# A nanobody on a bacterial nucleotidyltransferase domain, step by step

Let's begin with the surface our binder covers: a helix, the loop after it and the neighbouring strands, where lysines lie among aromatic and aliphatic side chains. It belongs to a bacterial polymerase beta nucleotidyltransferase domain-containing protein.

Here is the target: MDKDIQSYIFIKKLKSLSFVKAIWLFGSRARGDNDERSDIDIAIICPNITDQEWLEVMDIIENADTLLKIDCVRFESTKISSELYENILKEKKIIYVKNKP

And here is the starting nanobody: DVQLVESGGGLVQPGGSLRLSCAASGFTFSNYDMGWFRQAPGKEREFIGGIEAEVDVTVYAVSVKGRFTISRDNSKNTLYLQMNSLRPEDTAVYYCAAFLSRDSDDDPPLEYWGQGTLVTVSS

Numbering runs sequentially along each chain, with no antibody scheme. Every structure and every change in binding here is predicted, not measured.

At the start, the binder's framework meets the target helix around Glu86, and CDR1 and CDR2 both form salt bridges with target Lys92. CDR3 runs along the target from Leu89 to Lys93. Each step mutates the binder and compares the variant with the working design, the best one so far.

## 1. p.Phe99Leu

Grafting p.Phe99Leu onto the working design loosens its predicted grip. Phe99, in CDR3, rests against target Leu89 and Lys90. With leucine, the binder cannot be placed reliably, so we can only infer that the smaller side chain covers this patch less well. We keep phenylalanine.

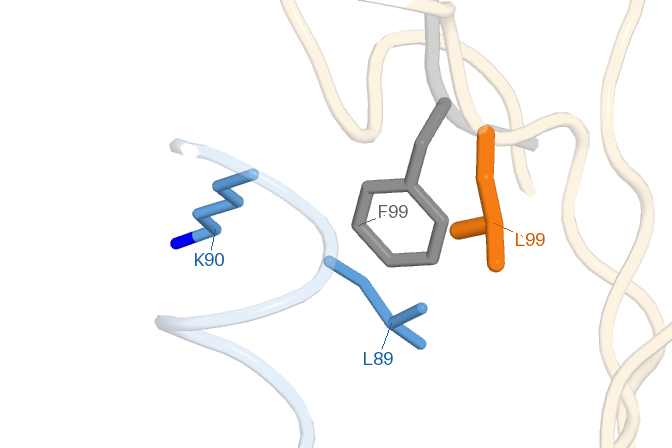
Here is p.Phe99Leu, with the old side chain gray, the new one orange, and target Leu89 and Lys90 blue. Here and below, any dashes link polar atoms that lie close in one sampled model; the text follows the consensus of the predictions, so the two can differ.

## 2. p.Phe99Ile and p.Glu111Ala

For the variant with p.Phe99Ile and p.Glu111Ala, we'd expect weaker binding. It gives up the ring at 99 along with CDR3's Glu111, which lies against target Lys90 and pairs with its charge. No dependable complex emerges, and either loss could be responsible. Neither mutation stays.

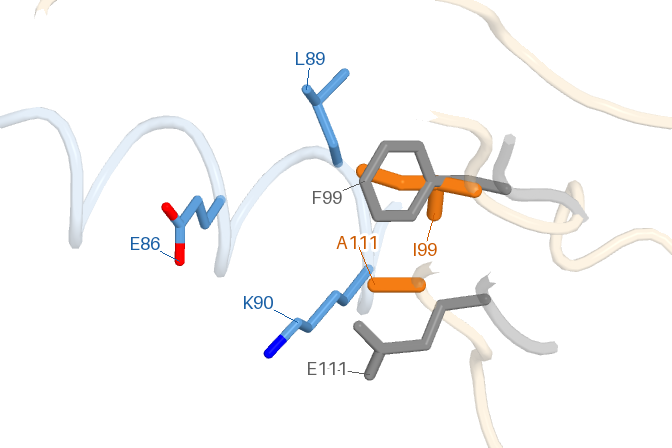
We see p.Phe99Ile and p.Glu111Ala with target Glu86, Leu89 and Lys90.

## 3. p.Phe99Trp

The model says p.Phe99Trp weakens the interface. Tryptophan offers target Leu89 and Lys90 a larger aromatic face, but the binder's placement becomes uncertain. Perhaps the extra bulk is hard to accommodate in this particular design. Phe99 remains.

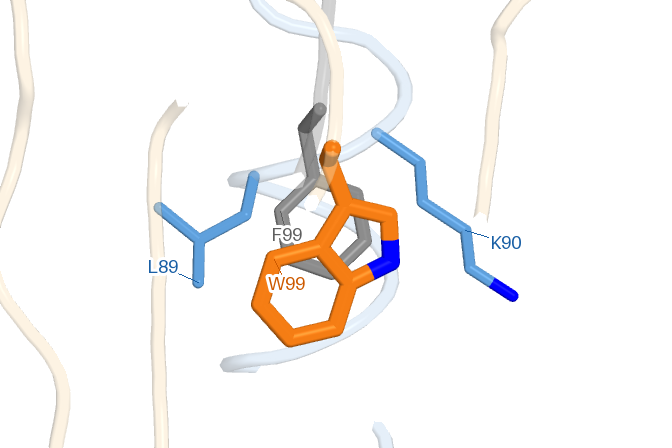
This is p.Phe99Trp beside target Leu89 and Lys90.

## 4. p.Asp33Glu and p.Glu111His

Where p.Asp33Glu and p.Glu111His are made, predicted affinity is roughly preserved. In CDR1, the longer Glu33 keeps the salt bridge to target Lys92 and adds packing against that lysine and target Trp24. His111 still touches target Lys90 but loses the salt bridge. The effects may be small, or they may cancel. We carry neither forward.

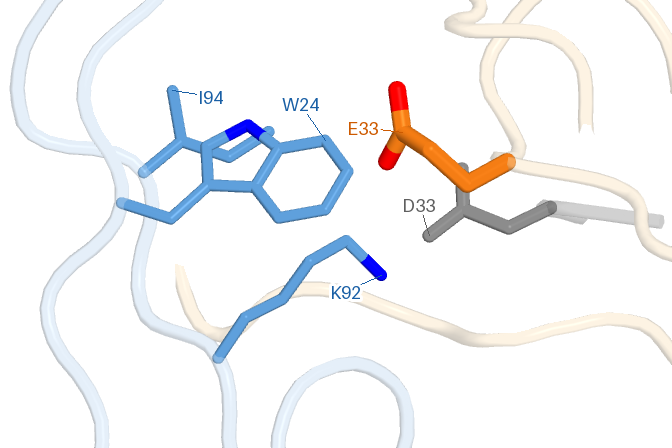
Target Trp24, Lys92 and Ile94 accompany p.Asp33Glu.

## 5. p.Val59Leu and p.Ser101Asn

So here's the deal with p.Val59Leu plus p.Ser101Asn: the variant is predicted to bind about the same. In CDR2, Leu59 keeps valine's contacts with target Phe75 and Glu76 and also reaches Ile45 and Pro47. In CDR3, Asn101 preserves serine's hydrogen bond to the target's Lys92 backbone and leans on its Lys93. The added contact brings no evident advantage, so the working design stands.

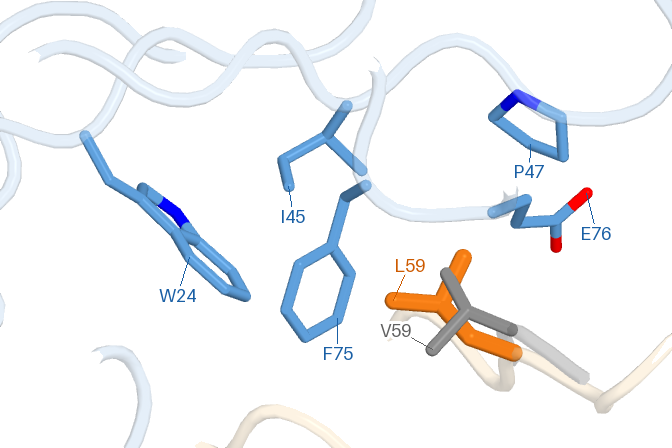
Here p.Val59Leu appears with target Trp24, Ile45, Pro47, Phe75 and Glu76.

## 6. p.Asp33Pro and p.Phe99His

Putting p.Asp33Pro and p.Phe99His into the working design loosens its modelled grip. Proline cannot form aspartate's salt bridge to target Lys92, and histidine offers target Leu89 and Lys90 a smaller, more polar ring. Both are plausible costs, though we have no trustworthy structure to check. We drop the pair.

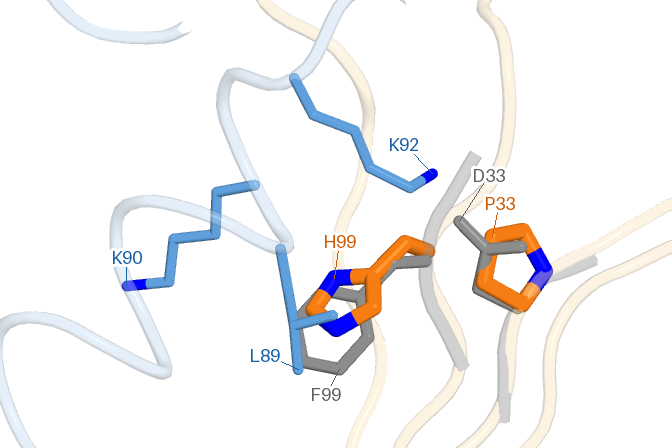
Laid onto the earlier design's pose, p.Asp33Pro and p.Phe99His appear with target Leu89, Lys90 and Lys92.

## 7. p.Asp33Glu and p.Phe99His

With p.Asp33Glu and p.Phe99His, we'd expect binding to be weaker than the working design's. This time an acid remains available for target Lys92, yet the complex is again unresolved. Since Glu33 is tolerated in step 4, albeit with another partner, suspicion falls on histidine. Neither is kept.

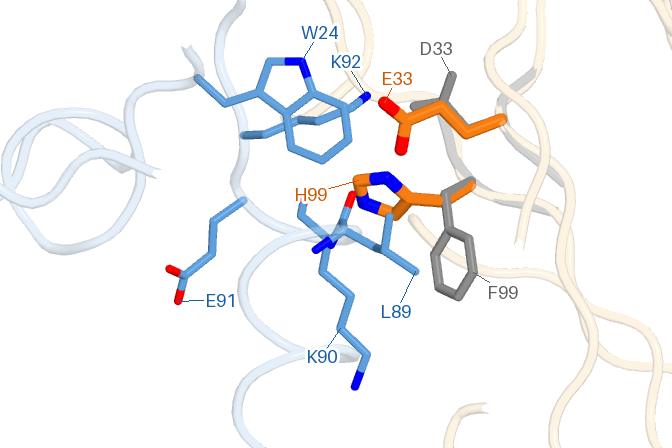
On the earlier design's pose, we see p.Asp33Glu and p.Phe99His with target Trp24 and Leu89 through Lys92.

## 8. p.Val57Leu

The model says p.Val57Leu leaves the interface about as strong as before. Val57, in CDR2, sits against target Pro47, whereas leucine only grazes target Ala22, Trp24 and Ile45. Elsewhere, binder Val55 gains contact with target Lys100, while binder Asp105 loses its salt bridge to target Lys93. It looks like an even trade, and valine stays.

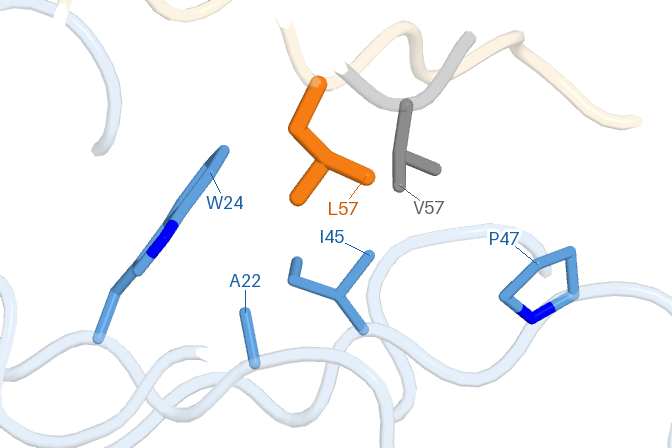
This view shows p.Val57Leu with target Ala22, Trp24, Ile45 and Pro47.

## 9. p.Ser101Val

Where p.Ser101Val is made, computed affinity climbs. Serine's hydrogen bond to the target's Lys92 backbone disappears, and valine makes no lasting contact, so its own contacts don't explain the gain.

Next door, however, binder Arg102 gains hydrogen bonds to the backbone of target Ala30 and Glu91, despite approaching the like charge of target Lys93. Valine's branched side chain restricts the backbone and may favor a loop shape that presents this arginine. Val101 joins the working design.

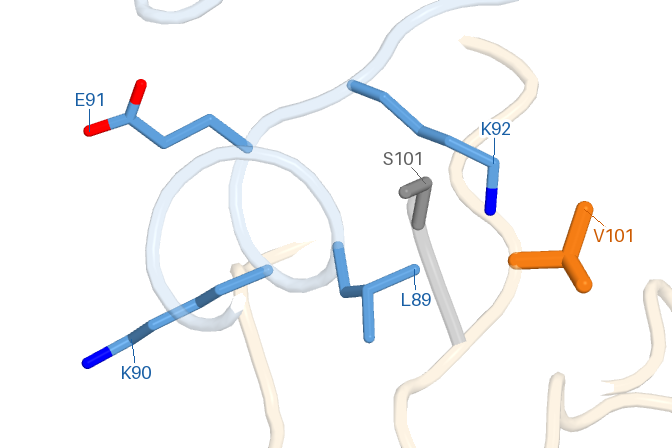
Here is p.Ser101Val alongside target Leu89 through Lys92.

## 10. p.Arg102Met

Here's the deal with p.Arg102Met: it is predicted to bind far worse. Arg102 lies along target Lys93 while donating those hydrogen bonds to the target backbone. Methionine is long and flexible too, but its side chain cannot donate them, which may be why no convincing complex forms. We retain arginine.

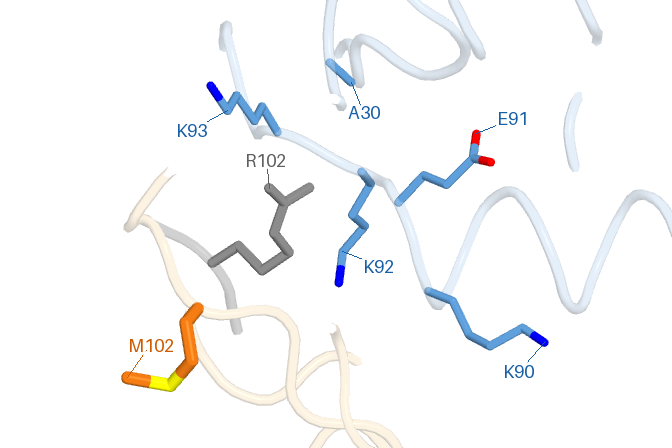
We see p.Arg102Met with target Ala30 and Lys90 through Lys93.

## 11. p.Phe99Tyr

Grafting p.Phe99Tyr onto the working design loosens its expected grip. The ring that meets target Leu89 and Lys90 merely gains a hydroxyl, yet the binder's position becomes unclear. Burying that polar group without a partner could be costly. Phenylalanine stays.

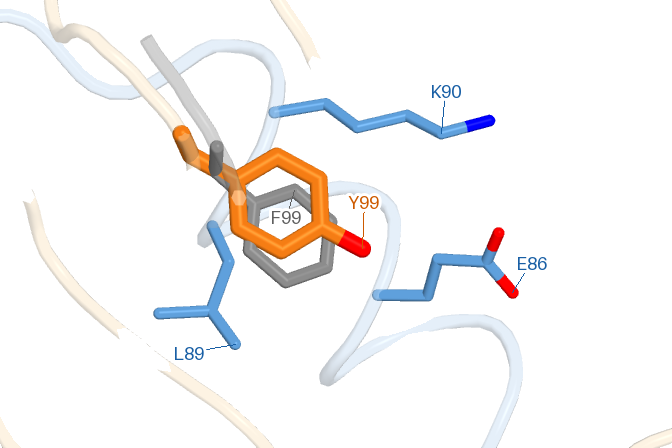
Target Glu86, Leu89 and Lys90 are drawn around p.Phe99Tyr.

## 12. p.Glu54Val and p.Phe99Asp

For p.Glu54Val with p.Phe99Asp, we'd expect much weaker binding. Glu54, in CDR2, touches target Ile94 and forms a salt bridge with target Lys100, a bridge valine cannot make. Aspartate at 99 puts a small, charged group where a ring covered target Leu89. Without a reliable structure or separate variants, we cannot divide the blame. Both are discarded.

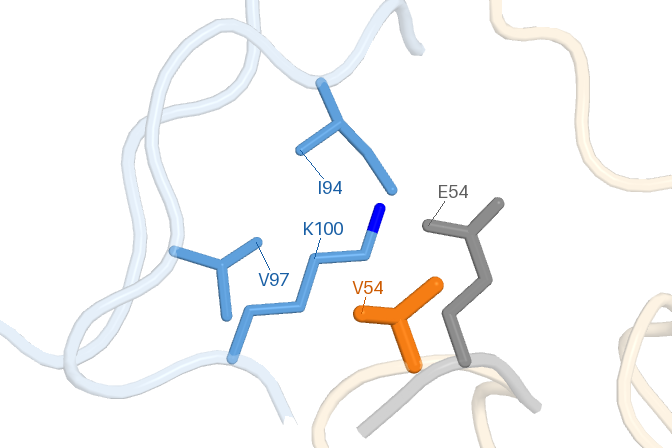
This is p.Glu54Val with target Ile94, Val97 and Lys100.

## 13. p.Phe99Val and p.Ser104Glu

The model says p.Phe99Val and p.Ser104Glu together greatly weaken the interface, leaving no credible arrangement to inspect. Ser104, in CDR3, only brushes target Lys93, so shrinking the side chain over target Leu89 and Lys90 seems the likelier cause, although the new acid could also disturb the loop. We keep neither.

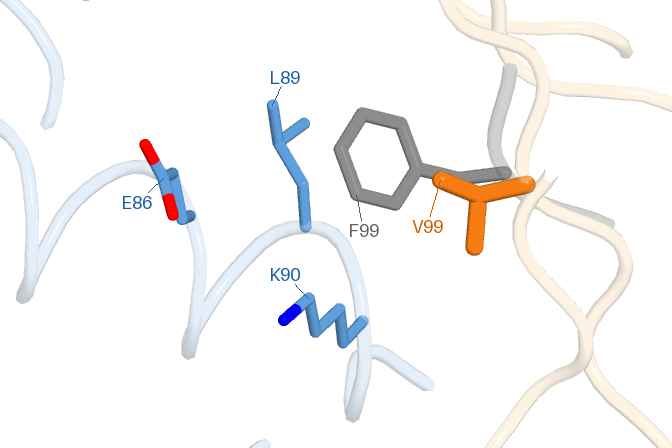
Here p.Phe99Val appears with target Glu86, Leu89 and Lys90.

## 14. p.Glu54Gln and p.Asp103His

Where p.Glu54Gln and p.Asp103His are made, predicted affinity rises. Position 54 gives up target Ile94 and the salt bridge to target Lys100, settling against target Val97. In CDR3, Asp103 has no consistent partner, but His103 takes up the contact with Ile94. Binder Arg102 also loses its close charge encounter with target Lys93.

A ring plausibly suits that hydrophobic strand residue better than an acid, but the credit belongs to the pair. Both enter the working design.

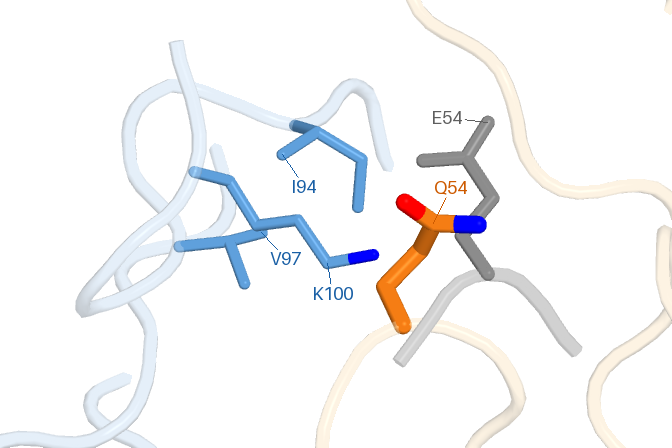
We see p.Glu54Gln beside target Ile94, Val97 and Lys100.

## 15. p.Arg102Trp

So here's the story with p.Arg102Trp: we predict far poorer binding. By now Arg102 hydrogen-bonds to the backbone of target Ala30 and Glu91, rests on target Lys93, and pairs backbone to backbone with target Ile94. Tryptophan yields no settled complex, presumably because a rigid ring cannot reproduce arginine's reach and polar tip. Arginine remains.

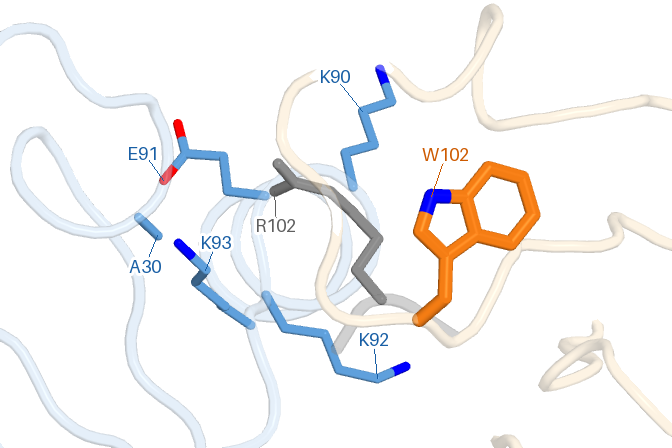
This view shows p.Arg102Trp with target Ala30 and Lys90 through Lys93.

## 16. p.Glu52Pro and p.His103Tyr

Adding p.Glu52Pro and p.His103Tyr to the working design tightens its modelled grip. Going in, CDR2's Glu52 touches target Trp24 but no longer has its initial salt bridge to target Lys92. Proline keeps the Trp24 contact, and tyrosine keeps histidine's contact with target Ile94.

The partners are unchanged, so they don't explain the gain. A larger ring or a stiffer loop might. We carry both forward.

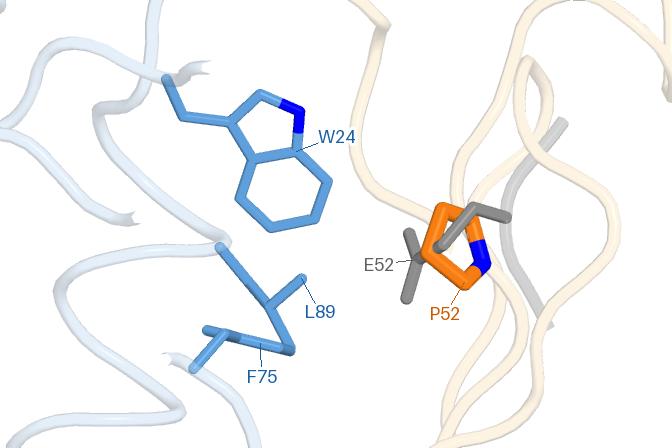
Here is p.Glu52Pro with target Trp24, Phe75 and Leu89.

## 17. p.Arg102Gly and p.Glu111Pro

For the variant with p.Arg102Gly and p.Glu111Pro, we'd expect a large loss of binding. Glycine removes the side chain that reaches target Ala30 and Glu91. Proline replaces a glutamate that touches target Lys90 and now sits near the like charge of target Glu86. Both could reshape CDR3, and the binder finds no clear placement. The other substitutions at 102 suggest that losing arginine could be enough. Neither stays.

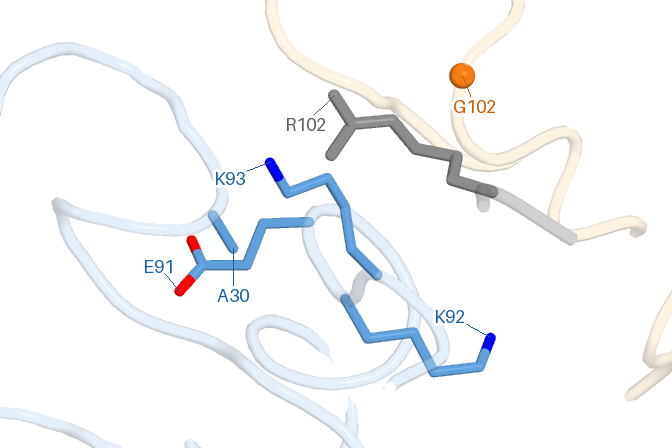
Laid onto the earlier design's pose, p.Arg102Gly appears with target Ala30, Glu91, Lys92 and Lys93.

## 18. p.Pro52Glu and p.Phe99Trp

The model says p.Pro52Glu with p.Phe99Trp strengthens the interface. The restored Glu52 keeps proline's contact with target Trp24, regains the salt bridge to target Lys92, and both touches and hydrogen-bonds to target Tyr85. Trp99 covers target Leu89 and Lys90, as phenylalanine does.

The binder also shifts. Its Phe47 gains contact with target Glu86, its Val59 meets target Ser77, and its Val57 moves from target Pro47 to Phe75. In exchange, framework Arg45 loses its salt bridge to target Glu86, and Phe47 its backbone hydrogen bond to target Ser82.

Remember that tryptophan alone is unfavorable in step 3. The intervening mutations or the shifted position may make room for it, but we cannot separate its effect from that of Glu52. We keep both.

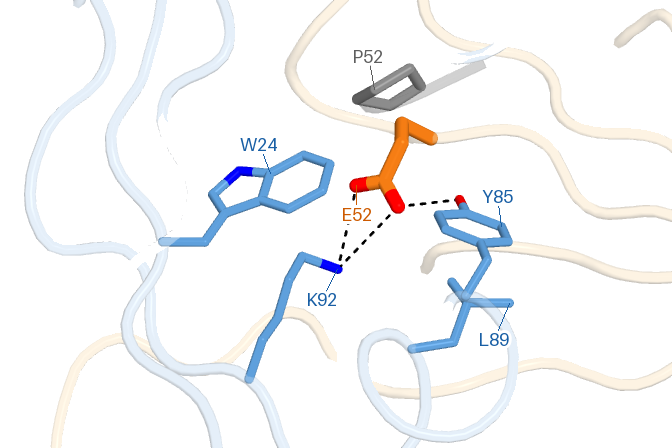
We see p.Pro52Glu with target Trp24, Tyr85, Leu89 and Lys92.

## What this target wants

The design from step 18 ranks best in the series, with a confidently modelled interface and predicted binding far better than the start's. Its net mutations are p.Glu54Gln, p.Phe99Trp, p.Ser101Val and p.Asp103Tyr.

Here is its sequence: DVQLVESGGGLVQPGGSLRLSCAASGFTFSNYDMGWFRQAPGKEREFIGGIEAQVDVTVYAVSVKGRFTISRDNSKNTLYLQMNSLRPEDTAVYYCAAWLVRYSDDDPPLEYWGQGTLVTVSS

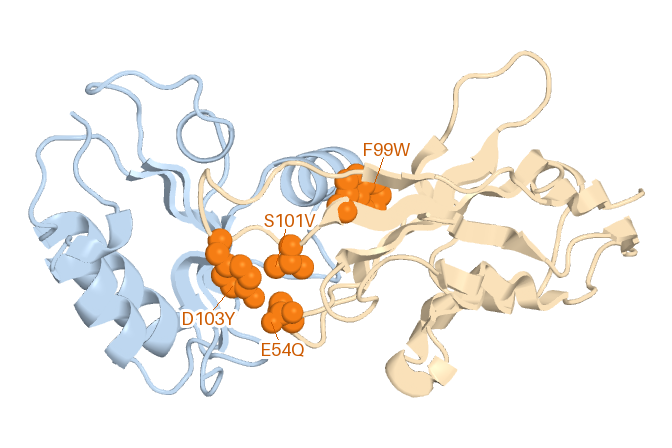
The whole final complex shows the target in pale blue and the binder in pale orange, with side chains that differ from the start as orange spheres.

In CDR3, the predictions favor a largely nonpolar aromatic at 99 over target Leu89 and Lys90: phenylalanine, or tryptophan in the final setting. They favor valine at 101, arginine at 102 along target Lys93 and Ile94, and a ring at 103 against that isoleucine.

Around these, the best design meets the target's lysines with acids and polar groups. Binder Asp33 and Glu52 pair with target Lys92, binder Asp105 pairs with target Lys93, and binder Gln54 and Tyr103 hydrogen-bond to target Lys100. Framework Phe37 and Phe47 cover the helix, and valines seem sufficient at binder positions 57 and 59.

The predictions argue against replacing Arg102 or putting aliphatic, charged or more polar side chains at 99. They also caution against judging a mutation by added contacts alone, or assuming that it behaves alike in every background.